Swapping side chains on a nanobody against a putative DNA primase

The target is a putative DNA primase from Parachlamydiales, possibly a single domain of it: MKYIKESHRSINTLKLKELIDPIDFYSDEGHDVETRKKGEWKSGGLCPFHNDRKAGSFFISSSNGAFKCFSCGASGGDVIAYTQKKYELPFLEACQRLSKKWGAYE

The starting nanobody, numbered sequentially along its chain, is: QVQLQESGGGLVQAGGSLRLSCAASGRVDDLSDMAWFRQTPGKEREFVAAIFLEIGLELYADSVKGRLTISRGNAKNTVSLQMNVLKPDDTAVYYCAAMVFNGHQPGIYWGQGTQVTVSS

The two are predicted to dock like this:
């Protein structure tokens, strides 16, 4: 369990990750997430971290929001890491962005 | 400094099988995944399959589903690609890749490639 210190409110990062469904998150970010196949890891369409013109090597985890691109090496363990990398944000700011969008204050 | 050595390429008739192997050596402590890519002249390198080395989870491109199987080899940091029911369109140079996604030196390390040629 982790809490981020903030001068006038706290962000529960564990609850933030539990409230954000990875499939919904990645779809909202514009990814064409393959949902017809069973299993934790799904094709996530085009990779946003390199000039990807052919989908096939960007994958996301439906269980915890982790992502990997086997073409460029971009990766992260959850939707917070994705947000940090895509928007070039420090951890606290990525959590703040997600909390505002997905409504996970405590 | 990760070195990759592919083997097993060659010429095979359509419908036939090949087994590719790849071993990673050098600074492999942070190596998390290995993968196969392929490339035909004039096209971008295409993802074929990957495996999470620790747990054996396999991921495949849609174009190869059901015909190609990636697996861990007998030695640590070794993978194989079993290729069945080969088609002329599978003709390509096949590259082994080794990934450090979360470690001190993140990046992708590439082998020299092995030619697979499928005759009709």
């Amino acid at each position: 369990m982790k809490y981020i210190k903030e001068s006038h409110r706290s962000i529960n990062t564990l609850k933030l990750k539990e409230l954000i469904d990875p499939i919904d998150f990645y779809s909202d970010e514009g990814h064409d997430v393959e949902t017809r196949k069973k299993g934790e890891w799904k094709s996530g369409g085009l990779c946003p971290f390199h000039n990807d013109r052919k989908a096939g090597s960007f994958f996301i985890s439906s269980s915890n929001g982790a992502f990997k691109c086997f073409s460029c090496g971009a990766s992260g363990g959850d939707v917070i890491a994705y947000t940090q990398k895509k928007y070039e944000l420090p951890f606290l700011e990525a959590c703040q962005r997600l909390s505002k969008k997905w409504g996970a204050y405590e | 400094q990760v070195q990759l050595q592919e083997s097993g390429g060659g010429l095979v008739q359509a419908g036939g099988s090949l087994r590719l192997s790849c071993a990673a050596s050098g600074r492999v402590d942070d190596l998390s995944d290995m993968a196969w890519f392929r490339q035909t002249p004039g096209k971008e390198r295409e993802f074929v399959a990957a495996i999470f080395l620790e747990i054996g989870l396999e991921l495949y491109a849609d174009s190869v589903k059901g015909r190609l199987t990636i697996s861990r080899g007998n030695a640590k940091n070794t993978v194989s690609l079993q290729m069945n029911v080969l088609k002329p369109d599978d003709t390509a140079v096949y590259y082994c890749a080794a990934m450090v996604f979360n470690g001190h030196q993140p990046g992708i390390y590439w082998g020299q490639g092995t030619q697979v040629t499928v005759s009709s």

Every structure and binding effect described here is predicted by computation, not measured.

Following F52→S/L57→V, the complex is predicted to be less stable. Both CDR2 side chains originally lean on target W41, and F52 also reaches target K68. Shrinking both plausibly leaves the tryptophan poorly covered, though the variant has no reliable pose to check.

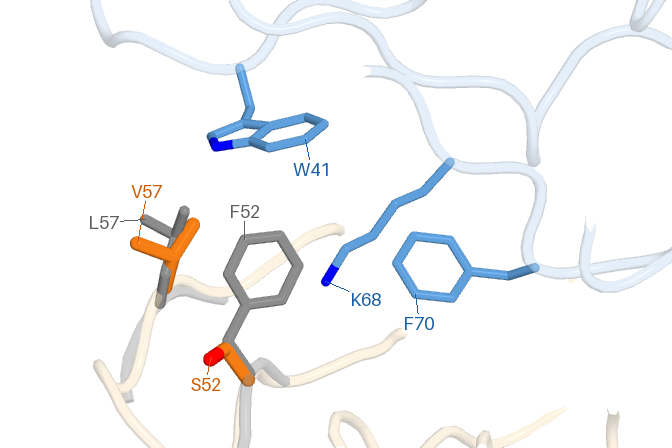
F52→S/L57→V laid onto the earlier pose beside target W41, K68 and F70, with old side chains gray, new ones orange and target residues blue. Throughout, dashed lines are the polar contacts of just the one model drawn; the text follows the consensus of the predictions, so the two can differ.

With L57→H/I108→M, predicted binding weakens sharply. The swaps replace the leucine on target W41 and the CDR3 isoleucine lying across target S71, C72 and G73. The binder no longer settles into a clear position, and either swap could be responsible.

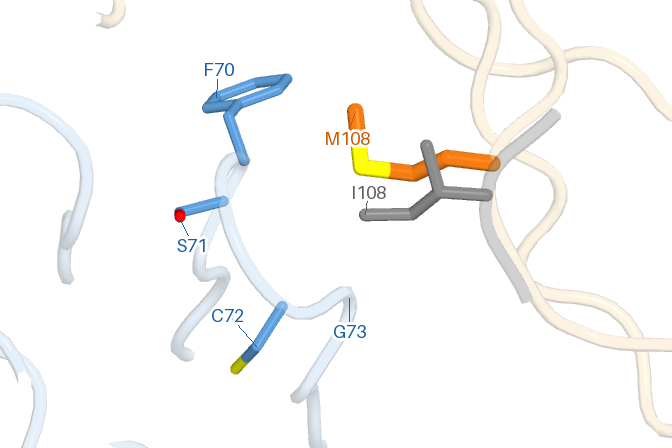
I108→M near target F70, S71, C72 and G73.

Swap in F52→L/N102→K and the model gives a much weaker binder. N102 in CDR3 has no lasting contact to lose, which makes the ring against target W41 and K68 the obvious suspect. With the docking uncertain, however, the added charge cannot be excused.

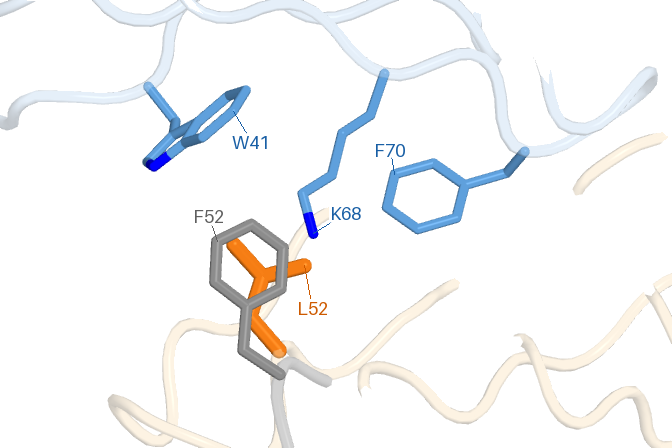
F52→L near target W41, K68 and F70.

D33→G/F52→Y/I108→V likely makes the binder far looser. Glycine removes CDR1's salt bridge to target K68 and its side-chain contact with target F70. Tyrosine adds a hydroxyl near target W41, while valine offers less surface to target S71–G73. No trustworthy pose emerges to separate these effects.

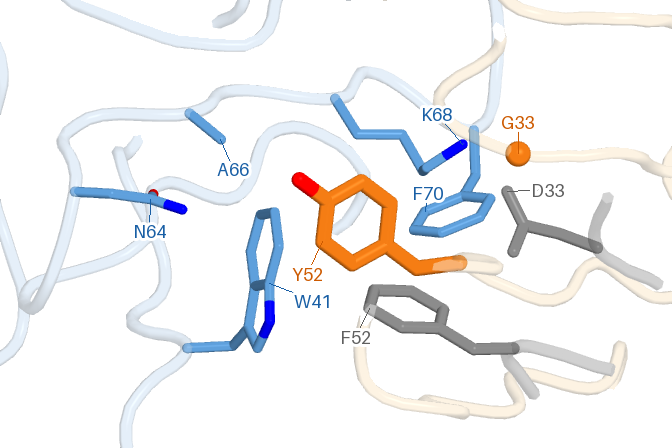
F52→Y and D33→G with target W41, K68 and F70.

Modeling suggests that, upon A50→M/N102→L, the binder loses much of its affinity. A50 in CDR2 sits directly against target F70, whereas N102 makes no steady contact. Methionine may crowd the space that ring needs, although the placement is too doubtful to show it.

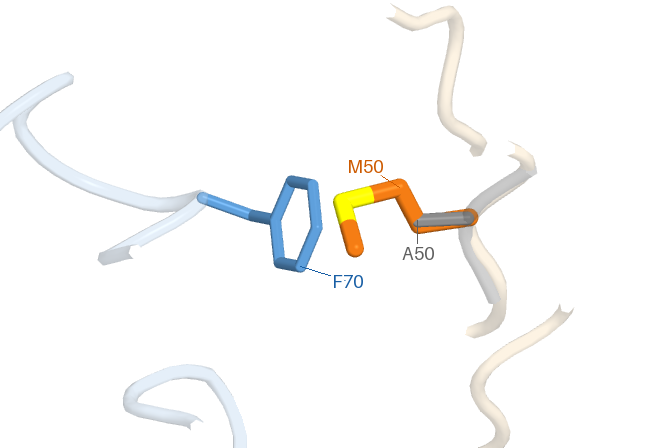
A50→M laid onto the earlier pose beside target F70.

For F101→L/I108→L, the predicted result is a large loss of binding. In CDR3, F101 rests on target K68, G73 and S75, and I108 covers the neighboring S71–G73 stretch. Both replacements remain hydrophobic, yet the pose becomes uncertain, hinting that shape matters here.

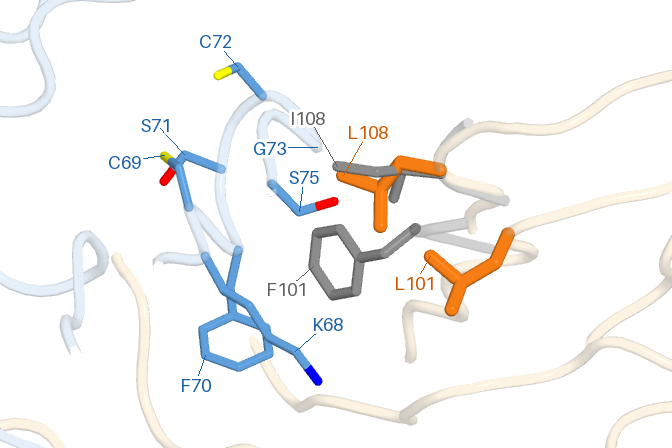
F101→L/I108→L laid onto the earlier pose along target K68–G73 and S75.

Following F52→I/F101→V, the modeled complex is far less stable and has no well-defined arrangement. The two rings being replaced both touch target K68, with F52 also on target W41 and F101 on target G73 and S75. Short, branched side chains may be unable to span those surfaces.

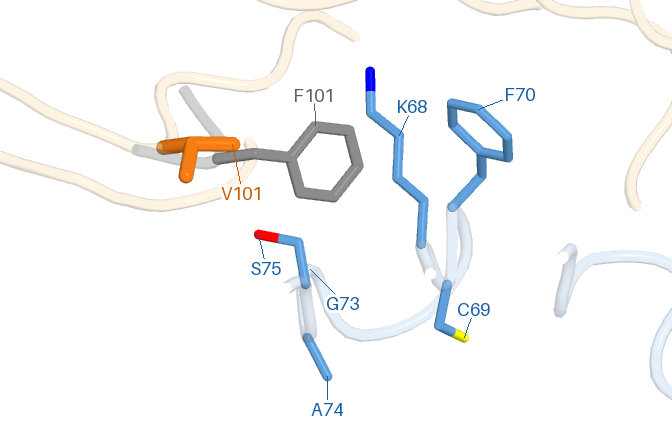
F101→V laid onto the earlier pose near target K68, G73 and S75.

With F101→M/I108→S, computed binding falls steeply. A flexible chain replaces the ring over target K68, G73 and S75, and a small polar group replaces the isoleucine on target S71–G73. CDR3 presumably loses packing, but its new contacts cannot be read reliably.

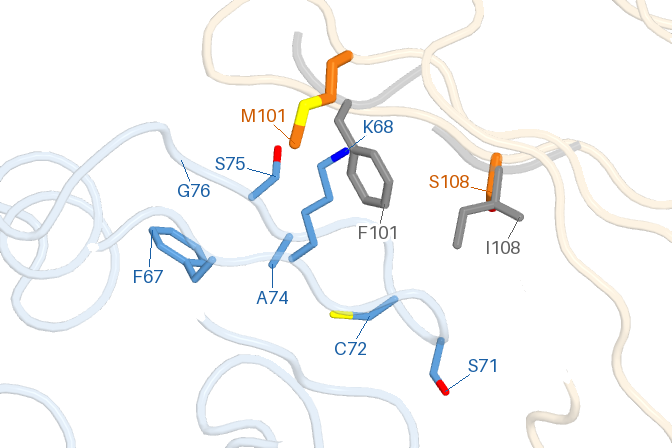
F101→M/I108→S laid onto the earlier pose near target K68, S71, C72 and S75.

Swap in A50→S/L59→N and the binder is expected to be much weaker. A50 touches target F70, and L59 in CDR2 fits against three target aromatics, W41, F59 and F70. Polar groups probably suit this oily patch poorly, and the model finds no convincing way to dock the variant.

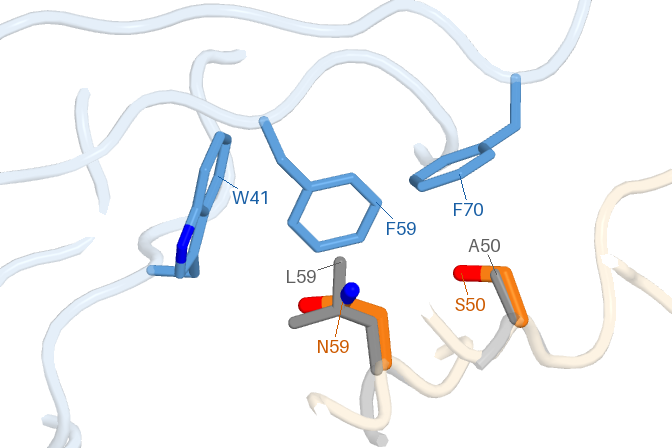
A50→S/L59→N laid onto the earlier pose with target W41, F59 and F70.

M99→F/I108→H likely loosens the binder considerably. Both CDR3 positions acquire rigid rings where aliphatic chains had met the target's F70–G73 loop, M99 at F70 and I108 just beyond. Crowding is possible, but there is no dependable pose to confirm it.

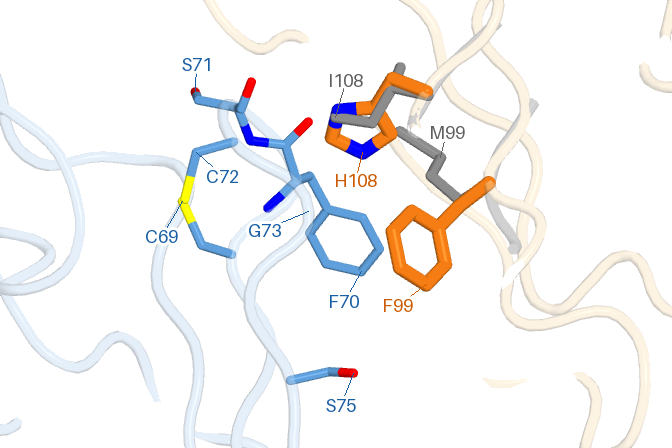
M99→F/I108→H laid onto the earlier pose along target C69–G73.

Modeling suggests that, upon L57→D/I108→R, the binder gains affinity. Where leucine only touched target W41, D57 lies along target G39, E40 and W41 and hydrogen-bonds to the backbone of the last two. R108 leaves target S71–G73 for F70, despite coming near the like charge of target K68. The pose shifts, bringing binder I55 onto target E40 and costing a few framework contacts, including the salt bridge from binder E44 to target R53. The backbone bonds are an attractive explanation, though neither swap is tested alone. Both carry forward into the new running best.

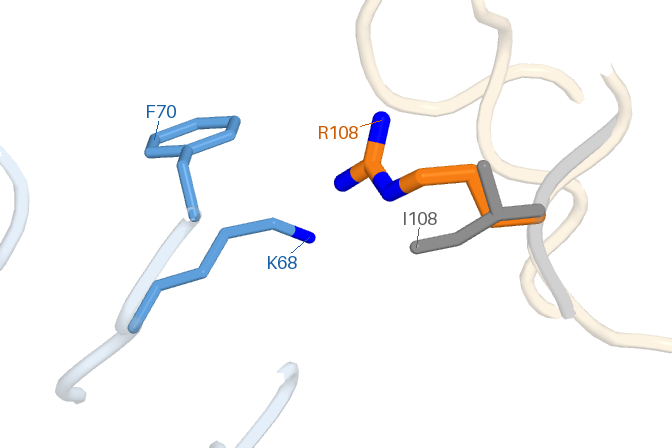
I108→R with target K68 and F70, the old binder laid onto the new pose.

For D33→S/F52→M/M99→D, the prediction is a gain in binding. The salt bridge to target K68 changes hands: position 33 gives it up, and D99 makes it where methionine had only grazed the lysine. S33 rests on target F70, and M52 keeps target W41 while exchanging K68 for F70. Binder I55 also reaches target W41, while R108 stops packing against target F70. Moving the acid may leave a better, uncharged lining around that ring. All three swaps join the running best.

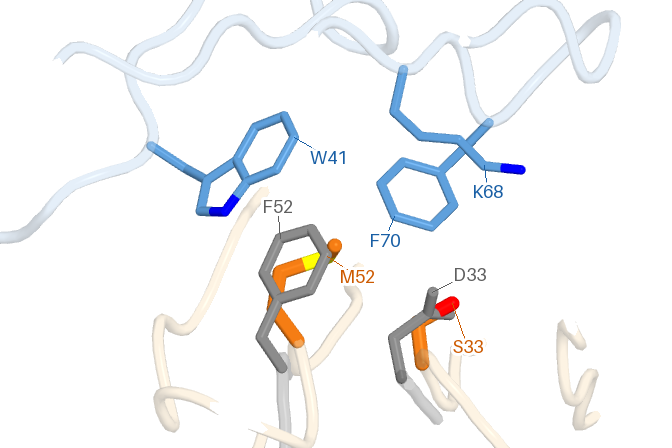
F52→M and D33→S with target W41, K68 and F70.

Following S33→D/L59→F/F101→Y, the complex is predicted to be less stable. Locally it looks promising: D33 regains its bridge to target K68, and Y101 hydrogen-bonds to that lysine where F101 currently has no steady contact. The new ring at 59 keeps leucine's aromatic partners and adds target K37. However, binder I55 loses target E40 and W41, and binder D57 loses target G39. The bulkier ring may be nudging CDR2 away.

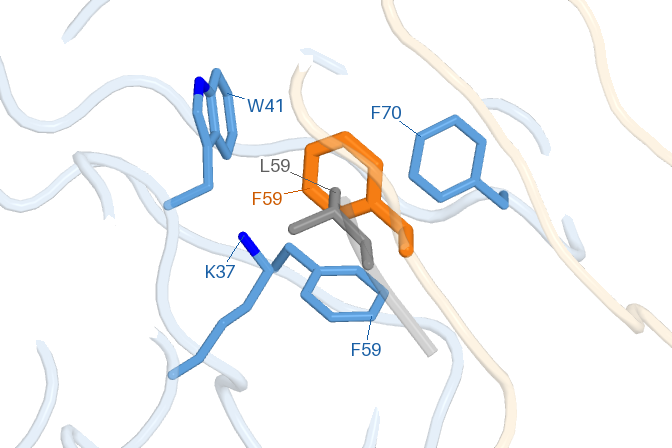
Binder L59→F with target K37, W41, F59 and F70.

With E58→D/L59→T, modeled binding weakens greatly and the pose becomes unreliable. E58 in CDR2 only brushes target K37, whereas L59 contacts target W41, F59 and F70. The smaller, more polar threonine is therefore the likelier cause.

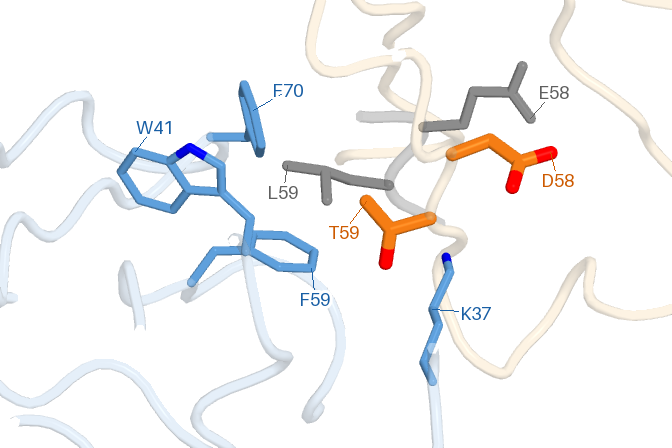
E58→D/L59→T with target K37, W41, F59 and F70.

Swap in I55→S/P106→I and the predicted binder is stronger. Serine retains only a faint touch on target E40 and W41, where isoleucine had packed, and CDR3 position 106 has no steady contact either way. The gains appear elsewhere: binder D57 adds a salt bridge to target K37 and packing on E40, and binder D99 nestles against target K68. Removing bulk or a proline may let the loops settle better. Both swaps enter the running best.

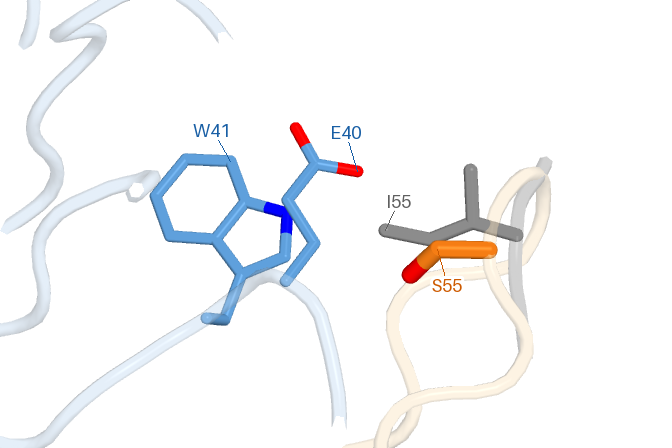
I55→S beside target E40 and W41.

L59→I/F101→I/Q105→L likely makes the binder looser. I59 keeps target F59 and F70 but misses W41. Position 101, now lying on target S75 and G76, moves to K68 as isoleucine. L105 retains a backbone hydrogen bond to target S75 but cannot make glutamine's bond to K68. Binder G103 also loses its backbone bond to target G77, and binder F47 and D99 shed some packing. The cost may be shared between CDR2 and CDR3.

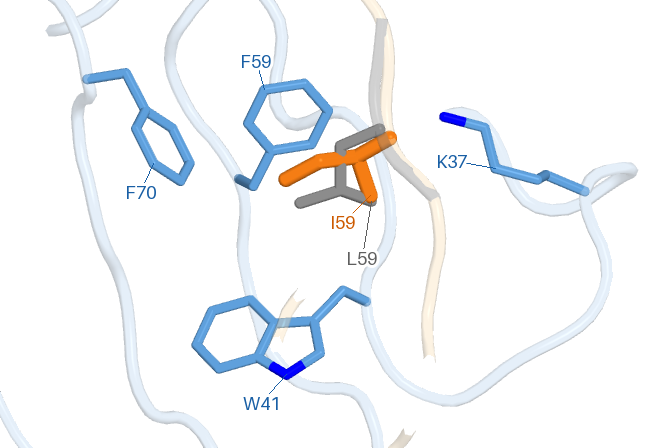
Binder L59→I with target K37, W41, F59 and F70.

Modeling suggests that, upon S33→N/D57→W, the binder loses a great deal of affinity and has no clear docking position. Tryptophan cannot reproduce aspartate's salt bridge to target K37 or its hold on the E40–W41 backbone. Asparagine also adds polar bulk against target F70, which may contribute.

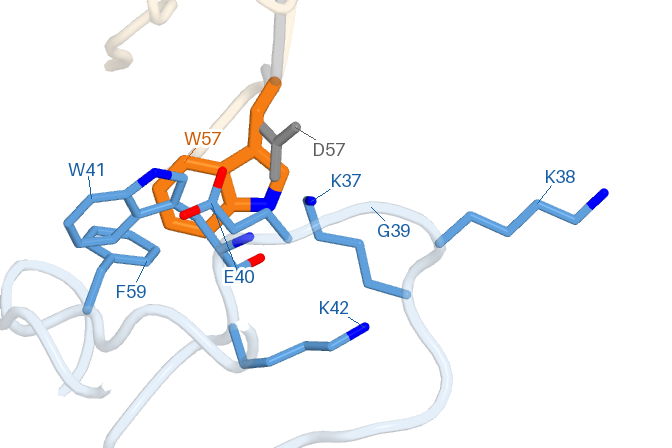
D57→W laid onto the earlier pose along target K37–K42.

For D57→Q/L59→I, the computed outcome is a large loss. Q57 still hydrogen-bonds to the backbone of target E40 and W41, but loses the K37 salt bridge and the packing on E40. I59 again misses target W41. The pose shifts, pulling binder S33 off target F70 and framework F47 off target G56 and S57. The backbone bonds alone seem insufficient to hold the arrangement.

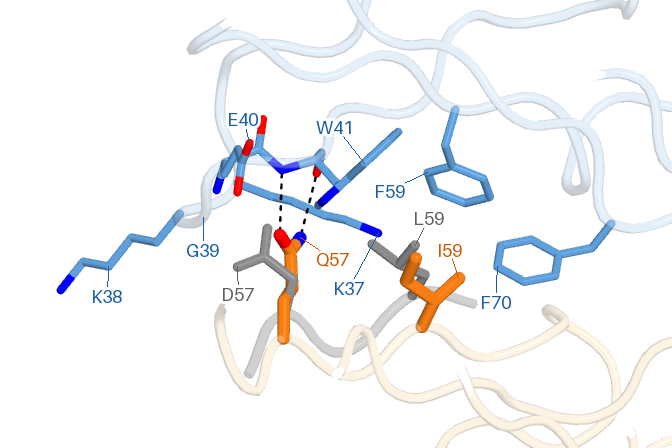
D57→Q/L59→I with target K37–W41, F59 and F70.

Following D29→F/D30→G/F101→E, the complex is predicted to be about as stable as the running best, which stays unchanged. The two CDR1 positions make no lasting contact before or after. E101 leaves target S75 and G76, and the hydrogen bonds from binder G103 and Q105 to target G77, K68 and S75 disappear. This edge of CDR3 may be dispensable by now, though the contacts do not explain why losing it costs so little.

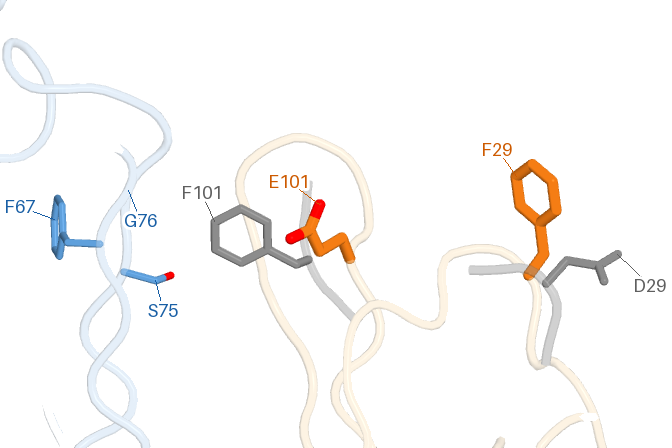
F101→E and D29→F, with target F67, S75 and G76.

The best design overall carries D33→S/F52→M/I55→S/L57→D/M99→D/P106→I/I108→R. It is predicted to bind far better than the start, with a confidently modeled interface: QVQLQESGGGLVQAGGSLRLSCAASGRVDDLSSMAWFRQTPGKEREFVAAIMLESGDELYADSVKGRLTISRGNAKNTVSLQMNVLKPDDTAVYYCAADVFNGHQIGRYWGQGTQVTVSS

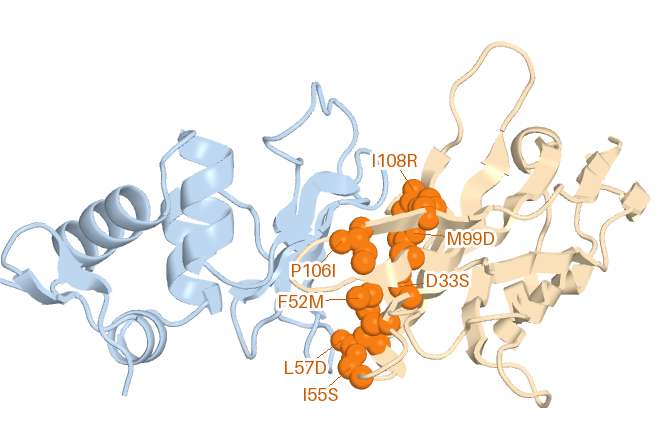
The final complex, with the target pale blue, the binder pale orange and side chains that differ from the start as orange spheres.

The predictions favor a binder that encloses the target's aromatic patch of W41, F59 and F70. Around target F70, that means small residues at binder 33, 35 and 50, together with framework F37 and F47. Methionine at 52 serves against target W41. Leucine at 59 reaches all three rings, and every variant replacing it fares worse, though always alongside other swaps.

Beside that patch, the models favor acids facing the target's lysines. Binder D57 pairs with target K37 while binding the E40–W41 backbone, binder D99 pairs with target K68, and framework E46 pairs with target K54. Serine at 55 is compatible with this arrangement, and R108 hydrogen-bonds to the backbone of target F70 despite the nearby positive charge. The contacts from binder 101, 103 and 105 to target S75–G77 look more negotiable in the final design.

The changes to avoid, on these predictions, are bulk at 50, polar, β-branched or aromatic replacements at 59, and giving up the short acidic side chain at 57. Because the swaps all come in groups, these preferences are best supported in combination.